Substitutions in a minibinder directed at a putative pre-16S rRNA nuclease

The target was the putative pre-16S rRNA nuclease of Xanthomonas campestris pv. campestris. The site comprised a helical surface, where small hydrophobic residues lay among arginines, together with neighbouring strands and loops.

Target sequence: MPEAGAIRPDATVLGFDVGSRRIGVAVGTALGAGARAVAVINVHANGPDWVALDRVHKEWRPAGLVVGDPLTLDDKDQPARKRAHAFARELRERYALPVVLIDERSSSVEAAQRFARERADGRKRRRDADTLDAMAAAVIVERWLSAPEQATLLP

Starting binder sequence (91 residues): MSELSYFLEVVLDYDYNDKLPRFVEYAIKEAKEEARRIRSRRLRRQLRELIRDMREWLDRNRGIDGDDPEAVREFRALMRRFRRISEEAAQ

Co-folded model of the target and the binder:
């Protein structure tokens, strides 16, 4: 598997905000206009909707995958962290691409702030809130683009 | 409607379960900044009381991951108090 530093500057990546019920997905490239929210994938009792995710993967053909790692200061095993790491391993197995983990401790708060600004500007409606998980994934991709050395290659 | 009001609308409407402590941490920061700007002594006192209650919530619920209806109910009450104070201050 390629190392985290093997992702080319012009490569397309997909980023993921992993939640218990939904996974936000965003796309980004260092050559583009940053990150863009592209999908919200449902998580069922038997796991993520891989059919829907396969469609996103085929559409964007990423060269690398970025998964948010919900770190805490306590550094204790948490359900959210275990969930994110398990998903990252499934991604690596399914797509055979490099997968990195990056600190996402404030990504959902920042997504909510962005959404609130767009609401205030009249560019979003209240019902557009179903995109919030994908917006959080966009924050995660932005963090990777800004500081890729802070990402950890999935072992 | 202010940017803060829309933000509080989002957190009251959306299912953030495993992320609630992050939103409380942010709300404390925002309430502190609001307390510096508000001229009303009464509203400033209400914000300080809210900040204390949010910190107590955080102490009890740090590490929450899911379905804790009482924690969610308390969280929502704190955000509604914040929205009410913020809206009154904007008048």
């Amino acid at each position: 598997m390629p190392e985290a530093g093997a992702i080319r500057p012009d490569a397309t990546v997909l980023g993921f905000d992993v939640g218990s019920r939904r996974i936000g997905v965003a796309v980004g490239t260092a050559l583009g206009a940053g990150a863009r929210a592209v999908a919200v994938i449902n998580v069922h009792a038997n796991g993520p909707d891989w059919v829907a995710l396969d469609r996103v993967h085929k559409e964007w053909r990423p060269a690398g995958l970025v998964v948010g790692d919900p770190l805490t200061l306590d550094d204790k095993d948490q359900p959210a962290r275990k969930r994110a790491h398990a998903f990252a391993r499934e991604l690596r197995e399914r797509y055979a691409l490099p997968v990195v983990l990056i600190d996402e401790r404030s990504s959902s708060v920042e997504a909510a702030q962005r959404f609130a600004r767009e609401r205030a500007d009249g560019r979003k409606r209240r019902r557009d809130a179903d995109t919030l998980d994908a917006m959080a994934a966009a924050v995660i991709v932005e963090r990777w683009l800004s500081a890729p050395e802070q990402a950890t290659l999935l072992p | 409607m202010s940017e803060l009001s829309y933000f509080l609308e989002v957190v009251l409407d959306y299912d953030y379960n495993d992320k609630l402590p992050r939103f409380v941490e942010y709300a404390i920061k925002e309430a502190k900044e609001e307390a510096r700007r508000i001229r009303s002594r009464r509203l400033r006192r209400q914000l300080r009381e809210l900040i204390r209650d949010m910190r107590e919530w955080l102490d009890r619920n740090r590490g929450i991951d899911g379905d804790d209806p009482e924690a969610v109910r308390e969280f929502r009450a704190l955000m509604r108090r914040f929205r009410r104070i913020s809206e009154e201050a904007a008048q």

All structures and effects reported here were predicted by modelling, and none was verified by measurement.

In the starting design, binder helix 1 lay against target Ala112, Phe115 and Ala116 and formed salt bridges with target Arg117, Arg119 and Arg126. The following loop met target Arg21, Arg22 and Asp133, while helix 2 covered target Ser108 and Val109. Each step was made from, and compared with, the best design so far, termed the reference. Substitutions were carried forward only where stated.

1. The substitution p.Tyr26Phe altered a helix 2 residue that rested on target Val109 and Gln113 and hydrogen-bonded to the latter. Relative to the reference, it was predicted to be neutral for binding. Phenylalanine kept the packing without the hydrogen bond, suggesting that the hydroxyl contributed little.

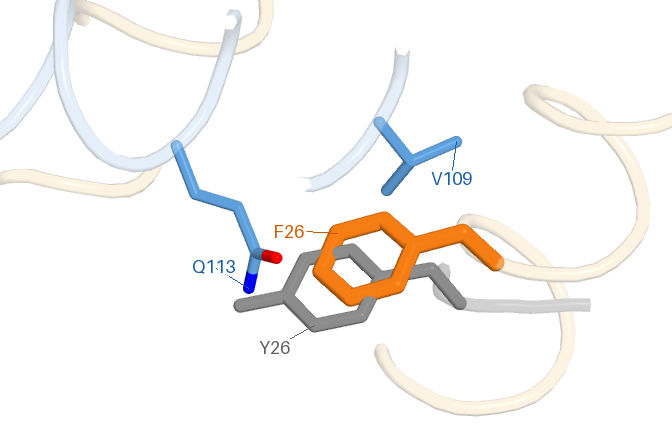
Binder p.Tyr26Phe, with the old side chain in gray, the new one in orange, and target Val109 and Gln113 in blue. Here and below, any dashes link polar atoms that lie close in one sampled model; the text follows the consensus of the predictions, so the two can differ.

2. In the loop after helix 1, p.Tyr16Gln replaced a tyrosine that only grazed target Ser108, Ala112 and Leu132. The binder carrying it was predicted to outperform the reference and became the new reference. Gln16 lay against target Gly19, Arg21 and Arg22 and hydrogen-bonded to target Asp133 and the backbone of Ser20, Arg21 and Arg22. An amide both donates and accepts hydrogen bonds, which probably suited this exposed backbone.

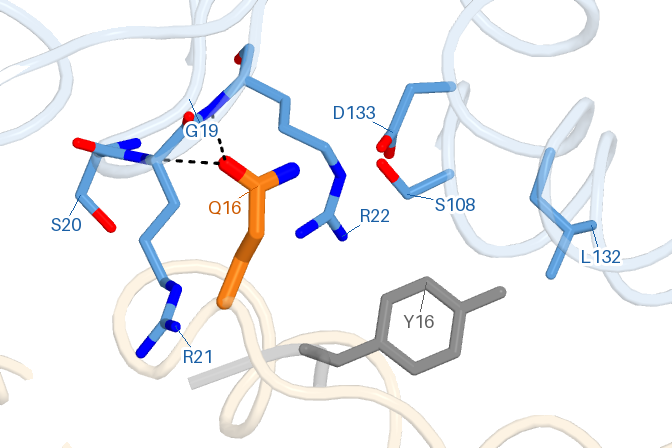
Binder p.Tyr16Gln with target Gly19 to Arg22 and Asp133.

3. Before p.Glu3Met + p.Phe7Ser + p.Arg22Asp, binder Glu3 (helix 1) touched target Arg117, and Phe7 (helix 1) touched target Ala112 and Gln113. Binder Arg22 (helix 2) hydrogen-bonded to the target backbone at Leu71 and Arg105. In silico, affinity declined sharply relative to the reference. Met3 kept its partner, Ser7 retained only target Ala112, and Asp22 approached target Glu104; the binder also shifted, breaking the packing of its Tyr6. Lost aromatic bulk and charge repulsion may both have contributed.

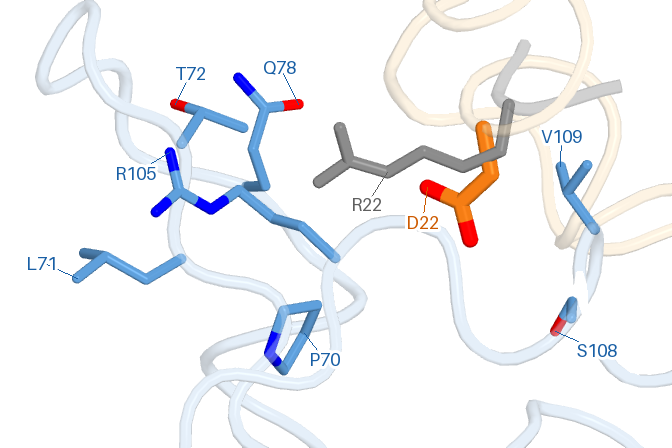
Binder p.Arg22Asp with target Leu71, Arg105 and Val109.

4. With p.Gln16Ser, the binder residue linking the target Gly19 to Arg22 segment with Asp133 was shortened. The change was predicted to be neutral for binding relative to the reference. Ser16 hydrogen-bonded only to target Ser20, while binder Lys19 gained contact with target Ser108. A smaller polar residue apparently sufficed, perhaps helped by that adjustment.

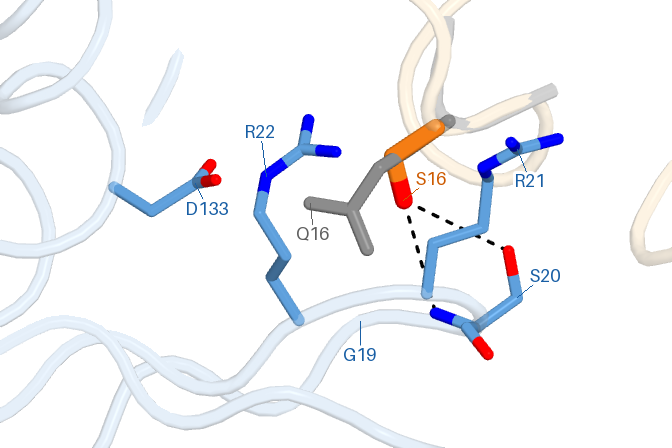
Binder p.Gln16Ser with target Ser20, Arg21 and Asp133.

5. The combination p.Glu3Pro + p.Asp13Arg + p.Gln16Ser altered the same glutamine and, in helix 1, Glu3, which touched target Arg117, and Asp13, which formed a salt bridge with target Arg126. This binder was predicted to fall far short of the reference. Pro3 and Ser16 made only marginal contact, and Arg13 hydrogen-bonded to the backbone of target Arg126 while bringing like charges together. Repulsion, helix disturbance by proline and a loosened loop were all plausible causes.

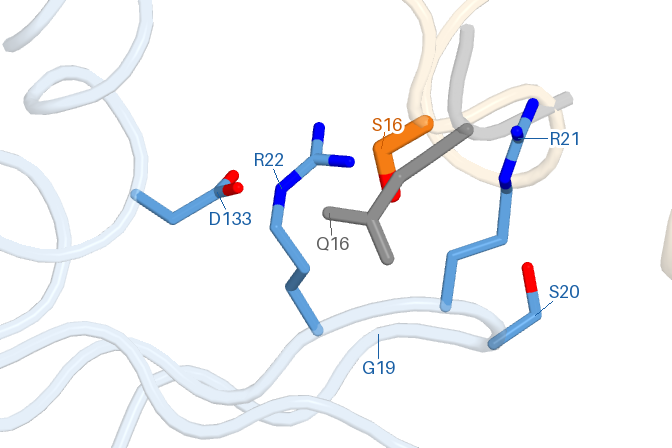
Binder p.Gln16Ser with target Gly19, Ser20, Arg22 and Asp133.

6. In p.Phe7Leu + p.Glu9Asp + p.Arg22Val, the original residues contacted target Ala112 and Gln113, Arg119 and Arg126, and Leu71 and Arg105, respectively. Computed affinity declined relative to the reference. Leu7 kept its partners, Asp9 in helix 1 paired only with target Arg126, and Val22 exchanged backbone hydrogen bonds for packing against target Val109. The shorter reach of aspartate may have mattered, although its effect was not isolated.

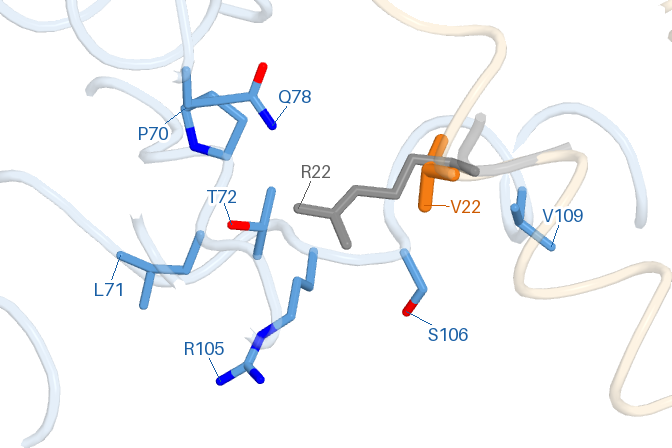
Binder p.Arg22Val with target Leu71, Arg105 and Val109.

7. The substitution p.Val10Glu changed a helix 1 residue that sat against target Phe115. It was predicted to be strongly detrimental to binding relative to the reference. Glu10 formed salt bridges with target Arg119 and Arg126, but the binder moved and its Tyr6 lost packing against target Ala116 and Arg119. The new ion pairs probably could not compensate for placing a charge at a hydrophobic contact.

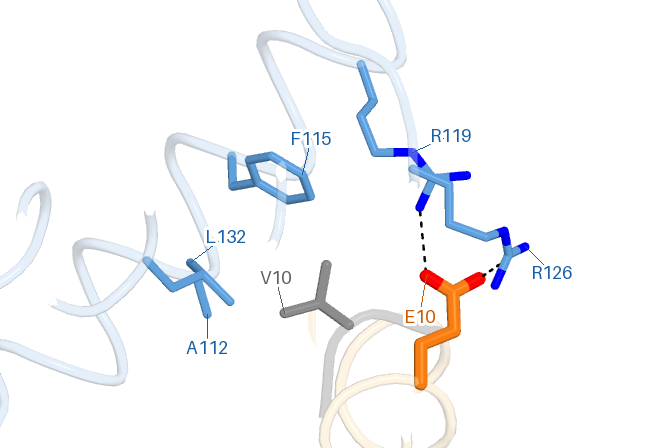
Binder p.Val10Glu with target Phe115, Arg119 and Arg126.

8. Before p.Phe7Trp + p.Asp18Ser + p.Tyr26Val, binder Phe7 and Tyr26 together covered target Val109, Ala112 and Gln113, while Asp18 (helix 2) hydrogen-bonded to target Ser20 and paired with target Arg83. The resulting binder was predicted to underperform the reference by a wide margin. Trp7 kept its partners, Val26 retained only target Val109, and Ser18 scarcely reached the target. Loss of the aspartate's polar contacts was one possible cause, inseparable here from the aromatic changes.

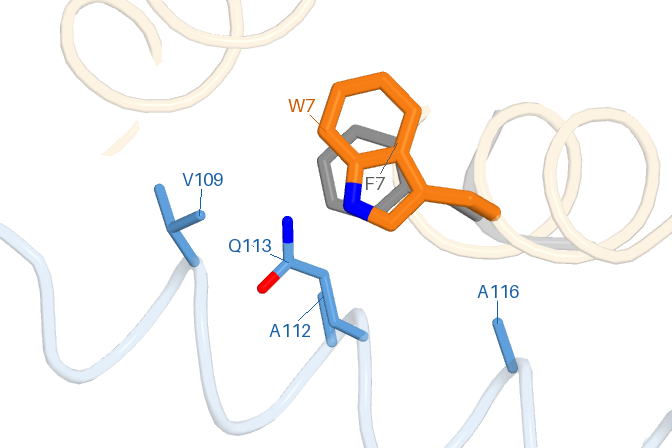
Binder p.Phe7Trp with target Val109, Ala112 and Gln113.

9. In helix 1, p.Tyr6Trp enlarged a ring lying across target Ala116, Arg119 and Ala120. In silico, affinity fell below that of the reference. Trp6 touched the same residues, but binder Glu9 lost its salt bridge to target Arg119, and binder Glu3 left target Arg117. The bulkier ring may have disturbed the seating of the helix.

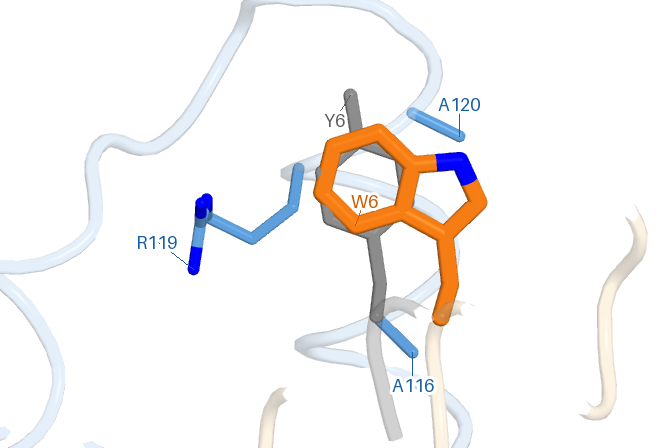
Binder p.Tyr6Trp with target Ala116, Arg119 and Ala120.

10. The same tyrosine, spanning target Ala116, Arg119 and Ala120, was made acidic by p.Tyr6Glu. This was predicted to be detrimental to binding relative to the reference. Glu6 retained only target Ala120 and formed no salt bridge, and binder Glu3 and Glu9 again lost contacts. A flat ring probably suited the alanine-rich surface better than a carboxylate did.

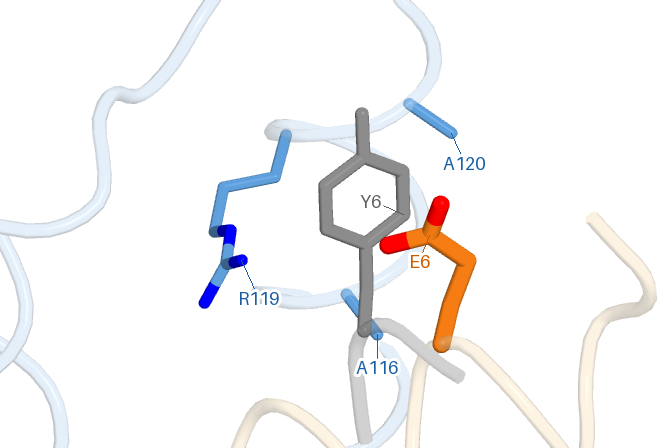
Binder p.Tyr6Glu with target Ala116, Arg119 and Ala120.

11. The combination p.Val10Leu + p.Tyr26Phe + p.Gly63Tyr altered the valine on target Phe115, the tyrosine on target Val109 and Gln113, and a loop glycine that brushed target Pro79. The binder carrying it was predicted to outperform the reference, and all three substitutions were carried forward. Leu10 reached target Ala112, Phe115, Ala129 and Leu132, Phe26 preserved the ring packing, and Tyr63 met target Gln78. Since p.Tyr26Phe had been neutral in step 1, the gain probably came from fuller hydrophobic packing at position 10, the added loop contact, or both.

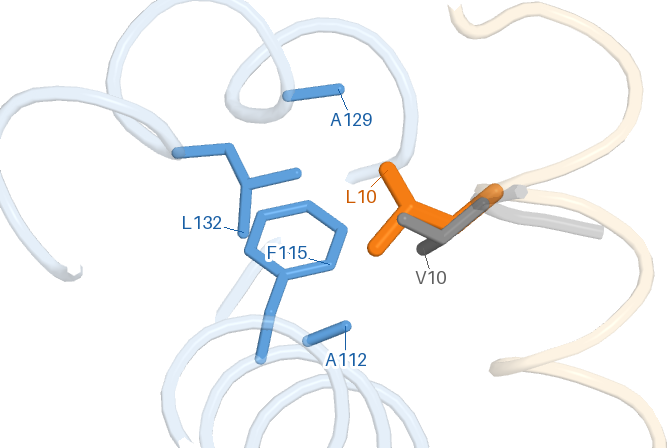
Binder p.Val10Leu with target Ala112, Phe115, Ala129 and Leu132.

12. In p.Tyr6Glu + p.Asp13Glu + p.Gln16Asp, the original residues engaged, respectively, the target surface around Ala116, target Arg126, and the target Ser20 loop with Asp133. Computed affinity dropped far below that of the reference. Glu6 and Glu13 kept their partners, whereas Asp16 held target Gly19 and Ser20 but lay near the like charge of target Asp133. That repulsion may have compounded the penalty seen for p.Tyr6Glu alone.

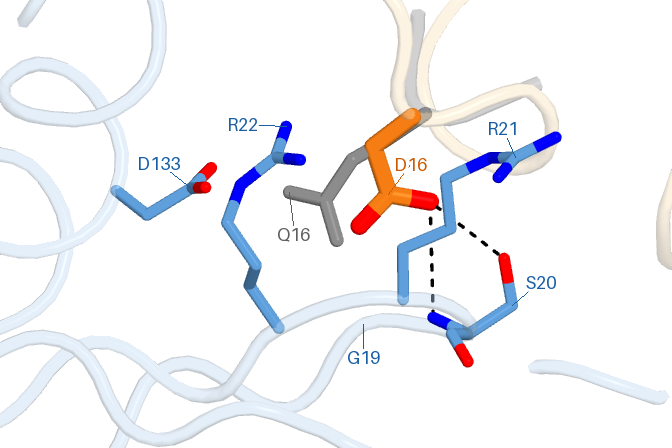
Binder p.Gln16Asp with target Gly19, Ser20 and Asp133.

13. Of the residues changed by p.Leu4Met + p.Arg22Ser + p.Ala90Glu, Leu4 (helix 1) and Ala90 (helix 4) had no consistent target contact. Binder Arg22 lay against target Arg105 and hydrogen-bonded to the target backbone at Pro70 and Leu71. The combination was predicted to be slightly beneficial for binding, and this variant became the reference. Ser22 only skimmed target Val109, and Met4 and Glu90 gained no lasting contact. The contacts did not explain the small gain.

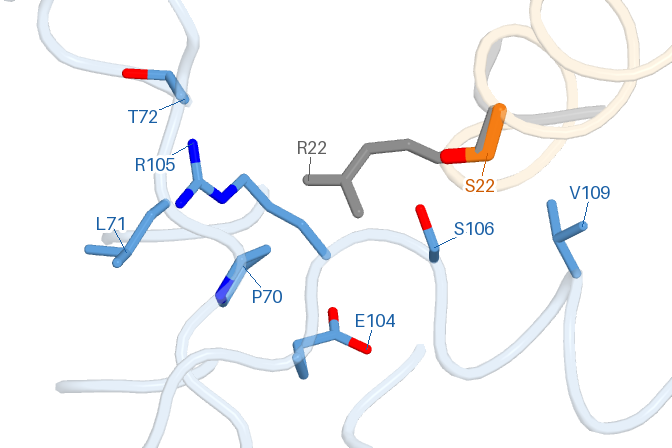
Binder p.Arg22Ser with target Pro70, Leu71, Arg105 and Val109.

14. The substitution p.Asp67Met affected a binder loop residue without a persistent target partner. The binder carrying it was predicted to match the reference. Met67 likewise made no stable contact, consistent with a position peripheral to the interface.

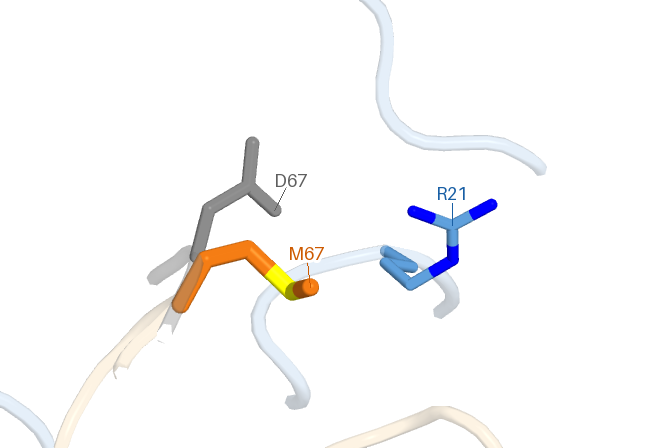
Binder p.Asp67Met with target Arg21.

15. Before p.Tyr6Phe + p.Asp13Tyr + p.Gln16Lys, binder Tyr6 covered target Ala116, Arg119 and Ala120, Asp13 paired with target Arg126, and Gln16 bonded to the target Ser20 loop and Asp133. In silico, affinity declined steeply relative to the reference. Phe6 kept the packing, but Tyr13 hardly reached target Arg126. Lys16 formed salt bridges with target Asp17 and Asp133 while giving up the backbone bonds from Ser20 to Arg22. The polar contacts lost may have outweighed those gained.

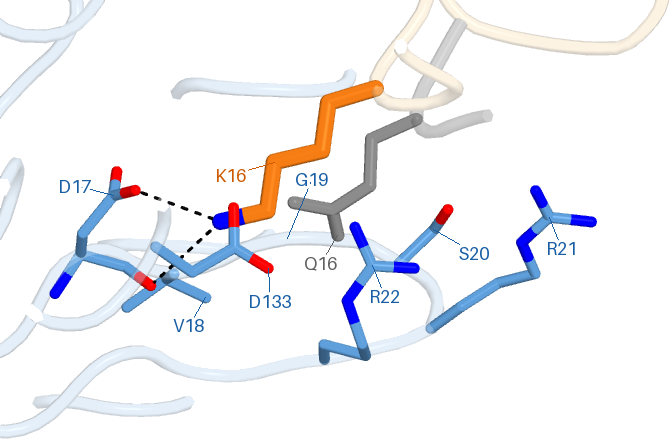
Binder p.Gln16Lys with target Asp17, Gly19, Ser20 and Asp133.

16. With p.Tyr63Asp, a loop tyrosine that hydrogen-bonded to target Asp74 and rested on target Gln78 was replaced. The change was predicted to be neutral for binding relative to the reference. Asp63 hydrogen-bonded to target Gln78 instead. The ring thus appeared dispensable, which pointed indirectly to Leu10 as the larger contributor in step 11.

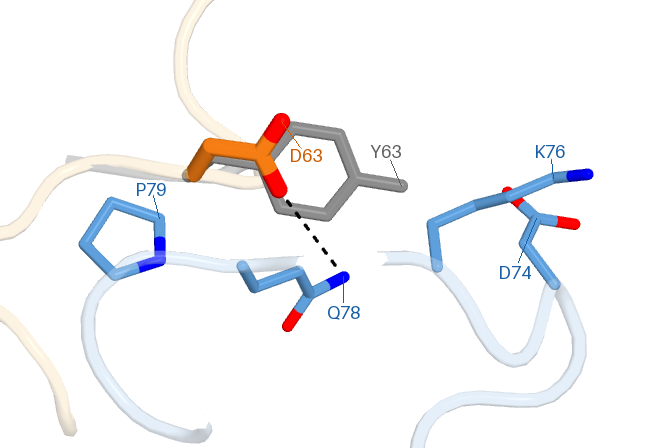
Binder p.Tyr63Asp with target Asp74 and Gln78.

17. In p.Asp13Glu + p.Asp18Leu + p.Tyr63Leu, the original residues contacted target Arg126, Ser20 and Arg83, and Asp74 and Gln78, respectively. This binder was predicted to perform far worse than the reference. Glu13 kept the salt bridge and Leu63 lay against target Asp74 and Gln78, but Leu18 had no stable partner, and binder Tyr14 lost contacts with target Leu132 and Asp133. As in step 8, removal of binder Asp18 was a plausible cause, though untested alone.

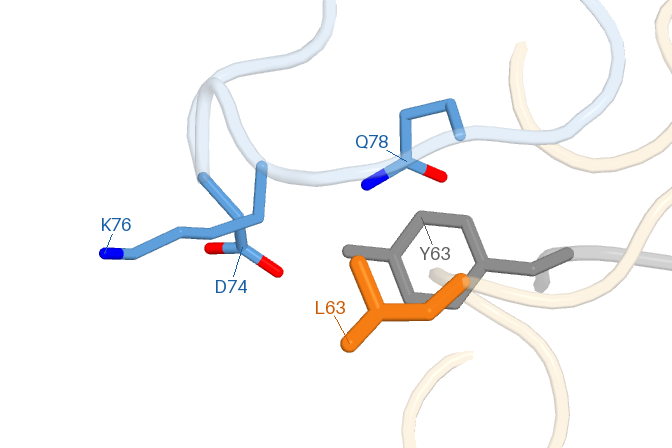
Binder p.Tyr63Leu with target Asp74, Lys76 and Gln78.

18. Before p.Gln16Ser + p.Lys19Ser + p.Ser22Arg, binder Gln16 bonded to the target Ser20 loop and Asp133, Lys19 (helix 2) formed salt bridges with target Asp17 and Glu104, and Ser22 grazed target Val109. Computed affinity was far lower than that of the reference. Ser16 made little contact, Ser19 hydrogen-bonded to target Ser108, and binder Arg22 reached the backbone of target Leu71. Binder Asp18 also lost its pairing with target Arg83. Because p.Gln16Ser alone had been neutral earlier, the lost salt bridges, or a joint weakening of this polar cluster, may have been responsible.

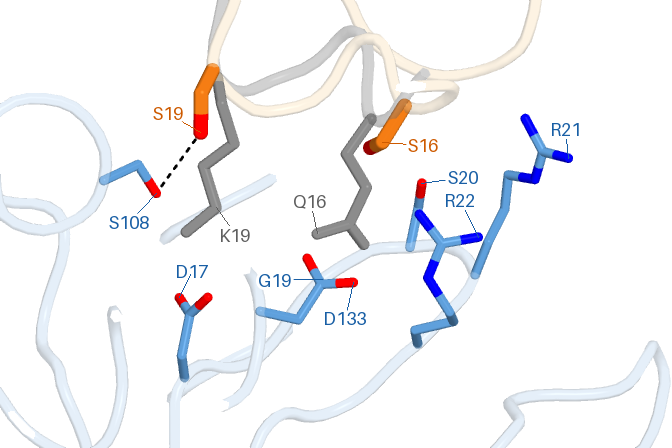
Binder p.Gln16Ser + p.Lys19Ser with target Asp17, Ser20, Ser108 and Asp133.

The best design overall was that of step 13, which carried p.Leu4Met + p.Val10Leu + p.Tyr16Gln + p.Arg22Ser + p.Tyr26Phe + p.Gly63Tyr + p.Ala90Glu. It was predicted to bind far better than the starting design, and its interface was modelled with confidence.

Final binder sequence: MSEMSYFLELVLDYDQNDKLPSFVEFAIKEAKEEARRIRSRRLRRQLRELIRDMREWLDRNRYIDGDDPEAVREFRALMRRFRRISEEAEQ

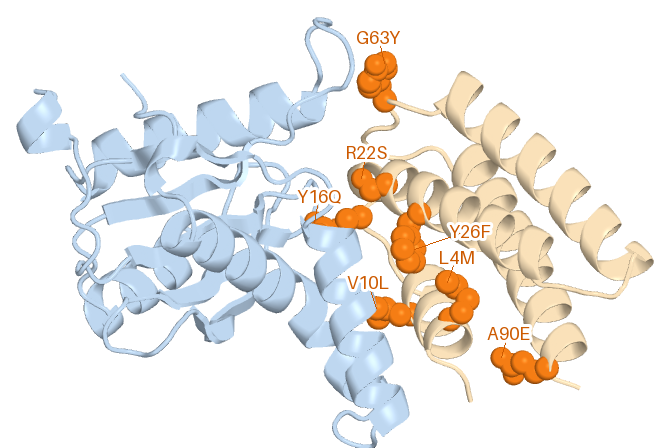
The final complex, with the target in pale blue, the binder in pale orange, and side chains that differ from the start as orange spheres.

Taken together, the predictions favored a binder with hydrophobic packing on the target helices, bordered by complementary charges. In helix 1, this meant an aliphatic residue at position 10, leucine in the best design, facing target Ala112, Phe115, Ala129 and Leu132. At position 6, tyrosine was preferred to tryptophan or glutamate. Binder Phe7, Phe23 and Phe26 covered the target surface from Ser108 to Gln113, with tyrosine equally acceptable at position 26. At the edge, binder Glu9 paired with target Arg119 and Arg126, and binder Asp13 with Arg126.

On the polar side of the site, the predictions favored an uncharged hydrogen-bonding residue at binder position 16, glutamine or, as a lone change, serine, directed at the target Ser20 loop. They also favored keeping binder Asp18 opposite target Ser20 and Arg83, and binder Lys19 opposite target Asp17 and Glu104, although positions 7, 9, 13, 18 and 19 were changed only in combinations. Binder positions 63 and 67 tolerated the single substitutions tried, and position 22 did not require arginine.

The clearest feature to avoid was an acidic residue at binder position 10. Predicted binding was also much poorer in combinations that put a charge at position 16, removed Asp18 or Lys19 from the binder, or placed like charges beside target Glu104 or Arg126.